# A minibinder against a GGDEF domain-containing protein

The target was a GGDEF domain-containing protein from an Actinomycetes bacterium. Its site spanned helical residues around P29–R37 and A129–D137, strand residues L85, G86 and Q89, and loops including F13–I18 and P57–D59.

Target sequence: MSDNPEFSHSPDFSHNGIRDDLTHSVAPPLFYLHVDRMIAGCMRNGHPFSLIDFTLPSDGTSQQVLDLAHSISLSMRKEDLCGRLGRYQFNVALGGDIRAGQELCKRVRASLLSEVTTHSAQWEKGESALDLFYRLDQLSEI

The binder had 65 residues and met this site with two helices.

Starting binder: MTREEREEVERVARQLERHIAFILMEIFVGSGDEEAFLKPTAAILNDPSLFSPDSELFKSFAASR

This is the structural model for those sequences.
Amino acid sequence: MSDNPEFSHSPDFSHNGIRDDLTHSVAPPLFYLHVDRMIAGCMRNGHPFSLIDFTLPSDGTSQQVLDLAHSISLSMRKEDLCGRLGRYQFNVALGGDIRAGQELCKRVRASLLSEVTTHSAQWEKGESALDLFYRLDQLSEI
Amino acid sequence: MTREEREEVERVARQLERHIAFILMEIFVGSGDEEAFLKPTAAILNDPSLFSPDSELFKSFAASR
């Protein structure tokens, strides 16, 4: 296993449902639960909500994943939520509009040495959490 | 497998994980117990056999998405 070049740089992706084992970012189950709750709150009070995707290249290393997690943590507000949703993928949930999401992307990029791809989607009234995640995925495919 | 093929497998796996999580979350809404959602969901999502491109669940989801 350790002699295979294809596995020598691949970061692990495992969690306990609450925290990611590598970065201690929120794990996918807890992240999805909180996003669902945040959207329910925004539906009631009319506040804006956005999701931001940060994705590293598939040849990224564990150190690059750790660096991205750290940059996001330093750049987001305390009330924002950062989840590691894949081997190379993070999402941030923030109570703000698309402009706030774009400013977060700028701050994260300014503190990184490596390439990161970003996409942002602002929640639209009537969308479920799953609808919003799907729309964010479609932006990545374009 | 090419890099593009590995990236697509990863994308499909993450989308499948998300679908499963939201299905299980609907069960949680009925129970109101956060732990009843988090623990089983983590166990399922950490099962590598479900998210392998060889799994029937993965293949079925990939074909339908």

All structures and binding outcomes here were computed, and none was measured. Each round was compared with the reference, the best design up to that point, beginning with the starting binder.

## Contacts along both helices

In round 1, R18I+F22R appeared highly detrimental to predicted binding. In helix 1, binder R18 had packed against target Y32, L130 and F133 while forming a salt bridge with D137. Isoleucine kept the packing but could not supply the charge. Binder F22 had rested on target Y32, A129, L130 and F133, and arginine traded these contacts for a salt bridge to D36. Giving up that hydrophobic contact was plausibly costly, although the two replacements were not separated.

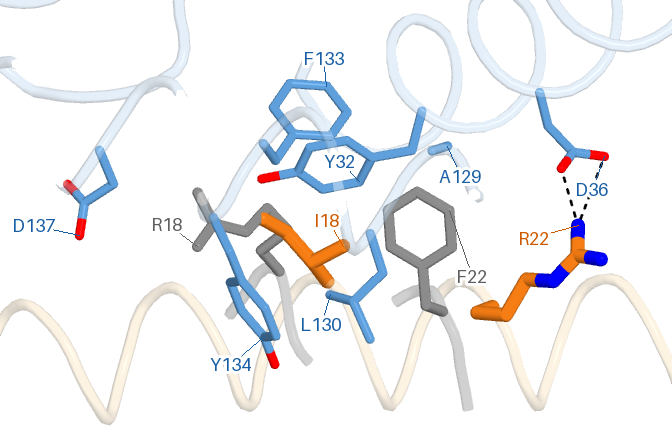
R18I+F22R near target Y32, D36, L130, F133 and D137, with old side chains in gray, new ones in orange and target residues in blue. Throughout, dashed lines are the polar contacts of just the one model drawn; the description keeps to bonds found in a majority of the models.

In round 2, modelled binding with E7K+F37I worsened sharply. Binder E7, in helix 1, had packed on and hydrogen-bonded to target S58, whereas lysine found no lasting partner. In helix 2, binder F37 had covered target P29 and L33, but the smaller isoleucine reached only L33. Either loss could have mattered.

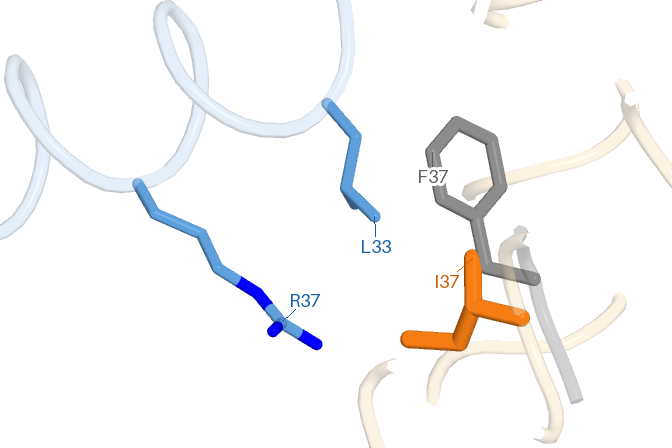
F37I beside target L33 and R37, with the old binder laid onto the new pose.

In round 3, the binder bearing E10V+L38E was expected to hold the target far less well than the reference. Binder E10 in helix 1 had formed a salt bridge with target R87, and binder L38 in helix 2 had packed against target P29 and L30. The variant had no reliable pose, so its contacts could not be read. Removing a charge pair and putting a carboxylate against nonpolar residues were both possible causes.

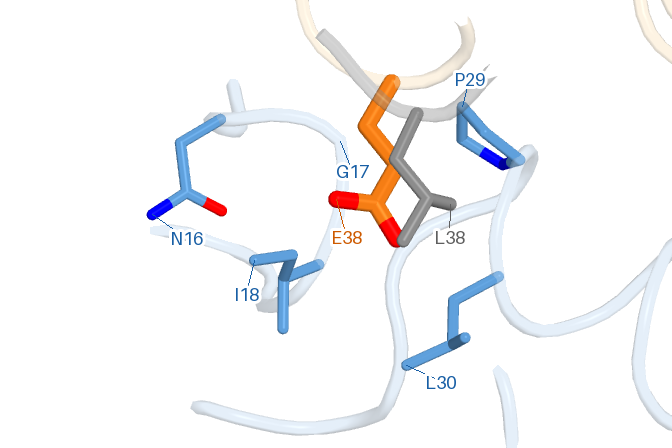
L38E with target N16, G17, I18, P29 and L30.

In round 4, the computed outcome of N46E was a large loss. Binder N46, in helix 2, had hydrogen-bonded to the backbone of target H15, which glutamate only grazed. Asparagine can donate a hydrogen bond and a carboxylate cannot, so this single replacement suggested that the loop favored a neutral polar partner.

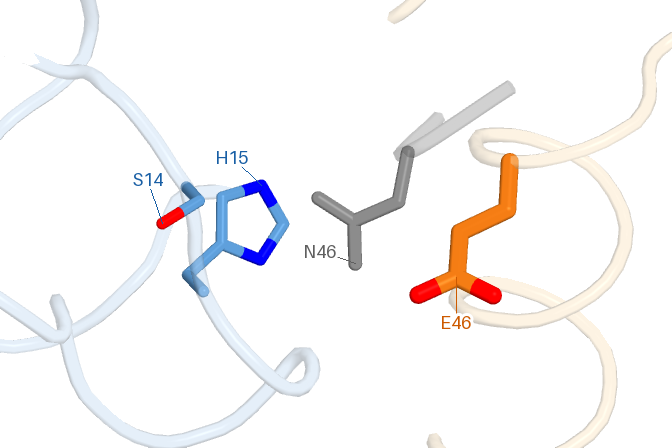
N46E beside target S14 and H15.

## Helix 1 and the surface around target Y32

In round 5, the F22G variant was predicted to be a much weaker binder than the reference. The ring's contacts with target Y32, A129, L130 and F133 shrank to a faint touch on L130, and binder Q15 lost its hydrogen bond to target D137. This isolated the importance of position 22. Like F22R earlier, glycine left the hydrophobic patch uncovered, and it may also have loosened the helix.

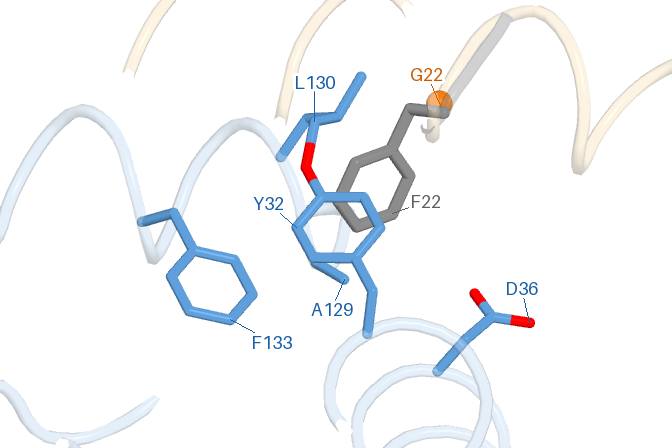
F22G with target Y32, D36, A129, L130 and F133.

In round 6, Q15E+R18G appeared very harmful to modelled binding. Binder Q15 and R18 had both engaged target D137, through a hydrogen bond and a salt bridge respectively. No dependable pose emerged for the variant. Placing an acid near D137 while removing arginine's charge and packing could explain this, but their shares were unknown.

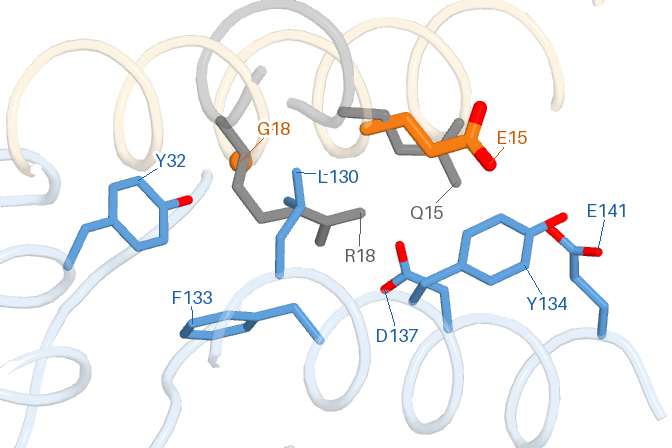
Q15E+R18G near target Y32, L130, F133 and D137, with the variant laid onto the earlier design's pose.

In round 7, predicted binding with M25I held, and the reference stayed as it was. Isoleucine met target Y32, L33 and D36 just as binder M25 had. The position seemed to accept another nonpolar shape of similar size.

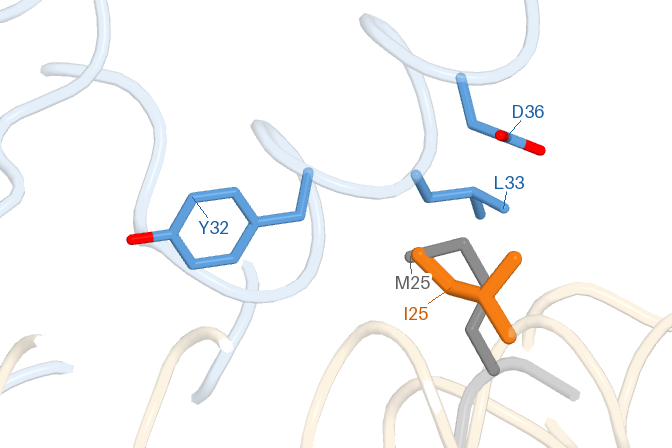
M25I against target Y32, L33 and D36.

## Helix 2 beside target P29 and L30

In round 8, the binder bearing L38I was expected to stick about as well as the reference and was not adopted. Isoleucine preserved leucine's packing on target P29 and L30 and also reached G17 and I18. The wider contact brought no evident benefit.

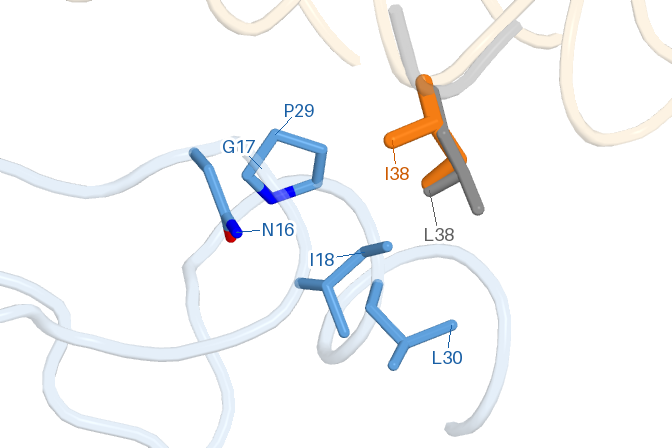
L38I among target N16, G17, I18, P29 and L30.

## Helix 1 near the strands and neighboring loops

In round 9, the computed outcome of E17R was a large improvement, and this variant became the reference. Binder E17 had only brushed target F13 and L85. Arginine packed against F13 and hydrogen-bonded to the L85 backbone, probably because its long side chain could lie along the ring and offer a donor at its tip. Elsewhere, binder E10 gained packing on target R87 and Y88, and binder R14 left target G86 and formed a salt bridge with D137.

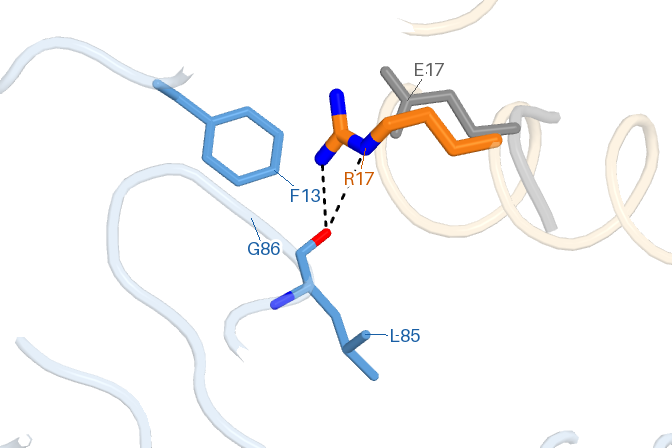
E17R beside target F13, L85 and G86.

In round 10, the E7N+A21M variant was predicted to bind much more weakly than the reference. Asparagine at binder position 7 still hydrogen-bonded to target S58 but lost glutamate's packing. Binder A21 had touched target Y32, and methionine extended to P28 and P29 as well. Meanwhile, binder E10 lost its packing on target R87 and Y88. The added bulk may have shifted the helix, although E7N could also have been responsible.

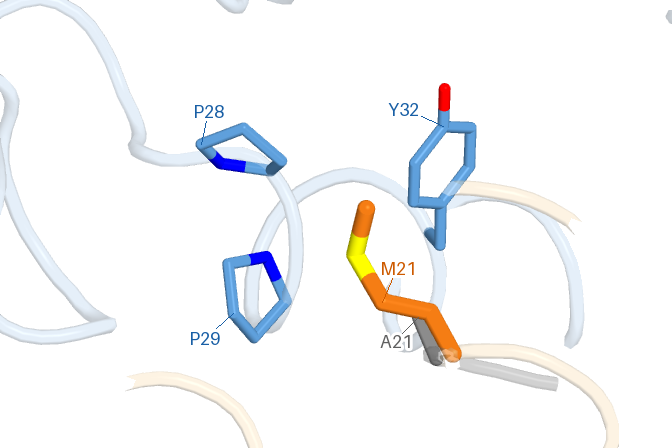
A21M with target P28, P29 and Y32.

## Helix 2 at the target H15 loop

In round 11, A42Y+N46T appeared detrimental to predicted binding. Binder A42 had packed on target N16, and tyrosine spread across H15, N16 and G17. Threonine at binder position 46 lost the hydrogen bond to the target H15 backbone and scarcely reached that residue. Losing this bond, as with N46E, may have outweighed the added packing.

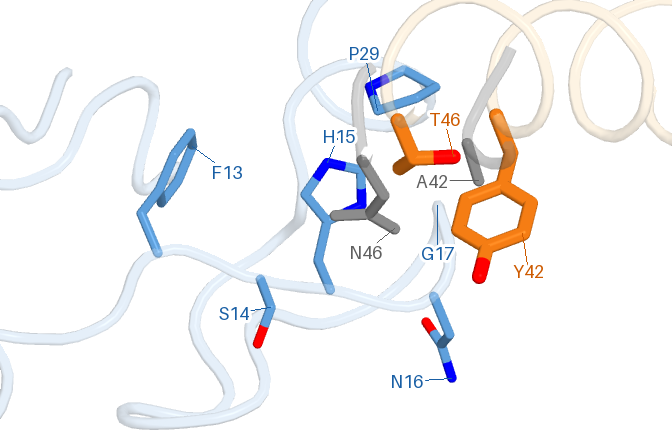
A42Y+N46T along target F13–G17 and near P29.

## The binder's N-terminal loop

In round 12, modelled binding with T2S held, leaving the reference unchanged. Neither threonine nor serine at binder position 2 made a persistent contact with the target, consistent with a conservative exchange outside the interface.

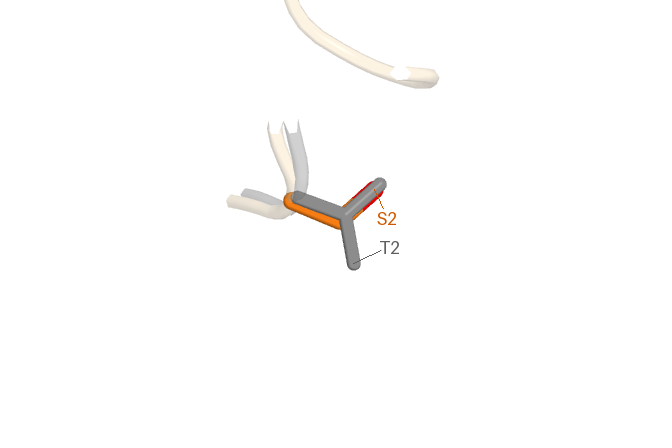
T2S, with no target residue close enough to be drawn.

## Helix 2 around target P29 and H15

In round 13, the binder bearing F37Y+P40Y was expected to hold the target better than the reference, and both replacements joined E17R in the new reference. Tyrosine at binder position 37 retained phenylalanine's packing on target P29 and L33 and added a hydrogen bond to the P29 backbone. Binder V29 also came to pack on target L33. Binder position 40 had no stable target contact before or after, but removing a proline may have steadied helix 2. Neither replacement could be credited alone.

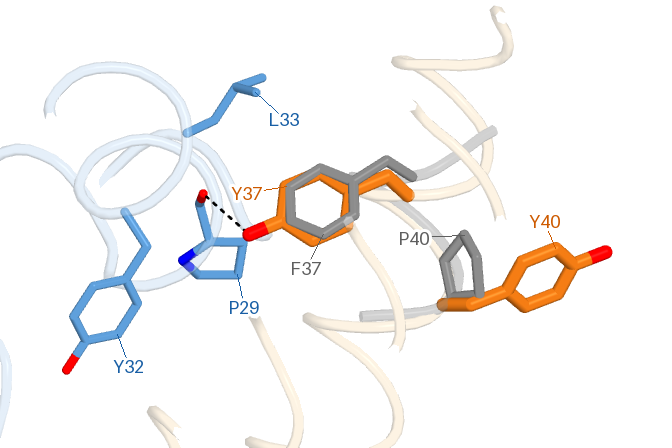
F37Y+P40Y near target P29, Y32 and L33.

In round 14, the computed outcome of L38G+N46Y was a large loss. Glycine gave up binder L38's packing on target P29 and L30, and binder R17 lost its packing on target F13. Tyrosine at binder position 46 kept a hydrogen bond to the target H15 backbone but no longer packed on that residue. The missing nonpolar side chain at position 38 was a likely contributor, though it was not tested separately.

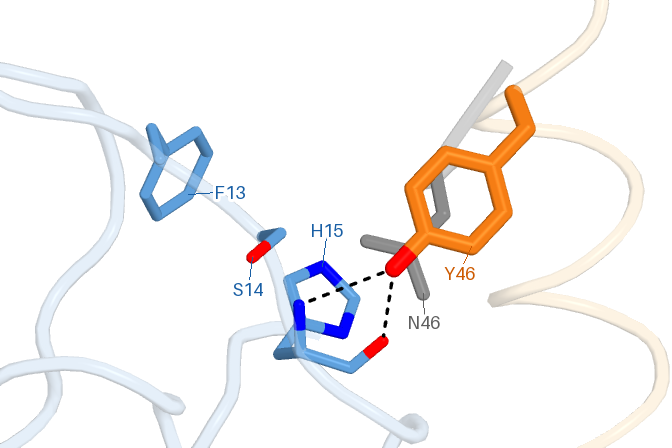
N46Y beside target F13, S14 and H15.

## Side chains facing target Q89 and L33

In round 15, the R14L+M25L variant was predicted to bind about as well as the reference and was not carried forward. Binder R14 had packed on and hydrogen-bonded to target Q89, while leucine lost the bond and packed on both L85 and Q89. Leucine at binder position 25 kept target L33 but lost Y32 and D36. Both positions seemed tolerant, unless opposing effects had cancelled.

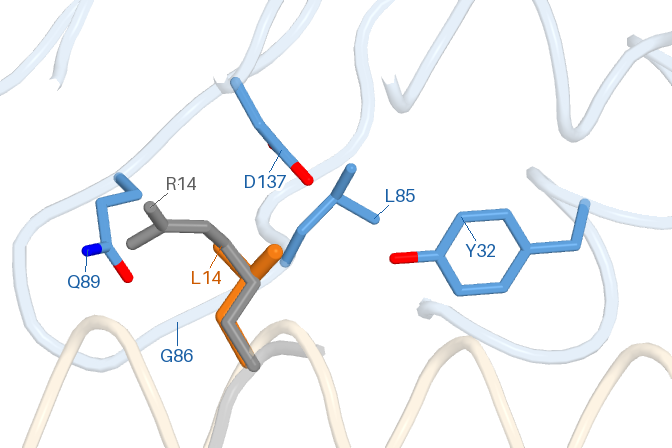
R14L near target Y32, L85, G86, Q89 and D137.

In round 16, L38F appeared inconsequential for modelled binding, and the reference was retained. Phenylalanine kept leucine's contacts with target P29 and L30 and added I18 and L33. As with isoleucine, a nonpolar side chain seemed sufficient, and further reach gained nothing.

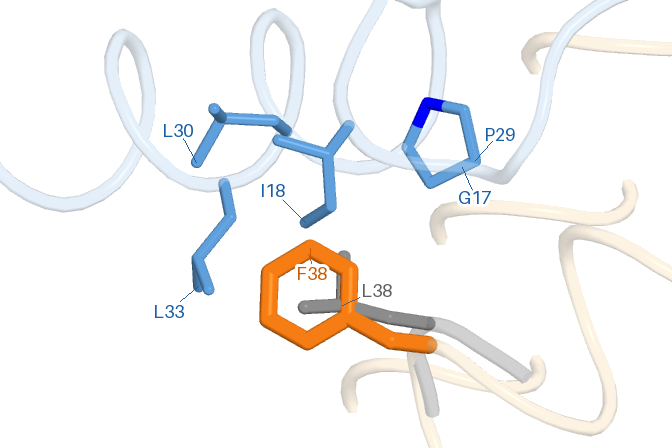
L38F among target G17, I18, P29, L30 and L33.

## What the predictions favored

The best design came from round 13 and carried E17R+F37Y+P40Y. Its interface was confidently modelled, and its predicted binding was far better than that of the starting binder.

Final binder: MTREEREEVERVARQLRRHIAFILMEIFVGSGDEEAYLKYTAAILNDPSLFSPDSELFKSFAASR

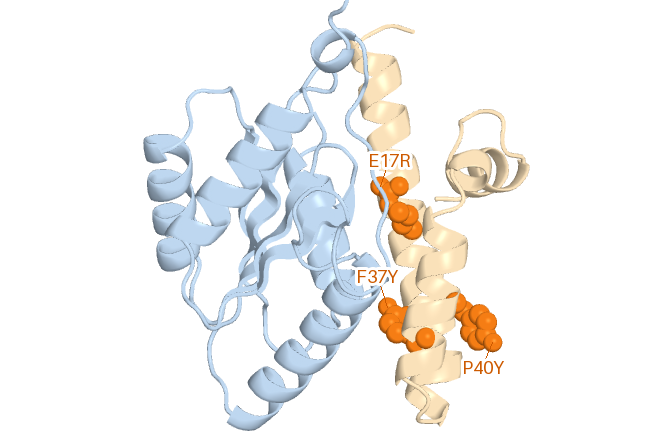
The whole final complex, with the target in pale blue, the binder in pale orange and side chains that differ from the start as orange spheres.

On helix 1, the predictions favored a large hydrophobic side chain, binder F22, over target Y32, A129, L130 and F133, and arginine at binder position 17 against target F13 and the L85 backbone. Evidence from paired replacements also supported keeping binder Q15 and R18 at target D137, binder E10 at target R87, binder E7 at target S58, and a small residue at binder position 21. Binder position 25 accepted methionine, isoleucine or leucine.

On helix 2, they favored an aromatic ring at binder position 37 over target P29 and L33, with tyrosine doing best when accompanied by P40Y. Binder position 38 suited leucine, isoleucine or phenylalanine, and position 46 suited asparagine bonded to the target H15 backbone. The clearest replacements to avoid were F22G and N46E, each costly in the predictions on its own. Paired replacements also argued against arginine at binder position 22 and against glycine or glutamate at position 38.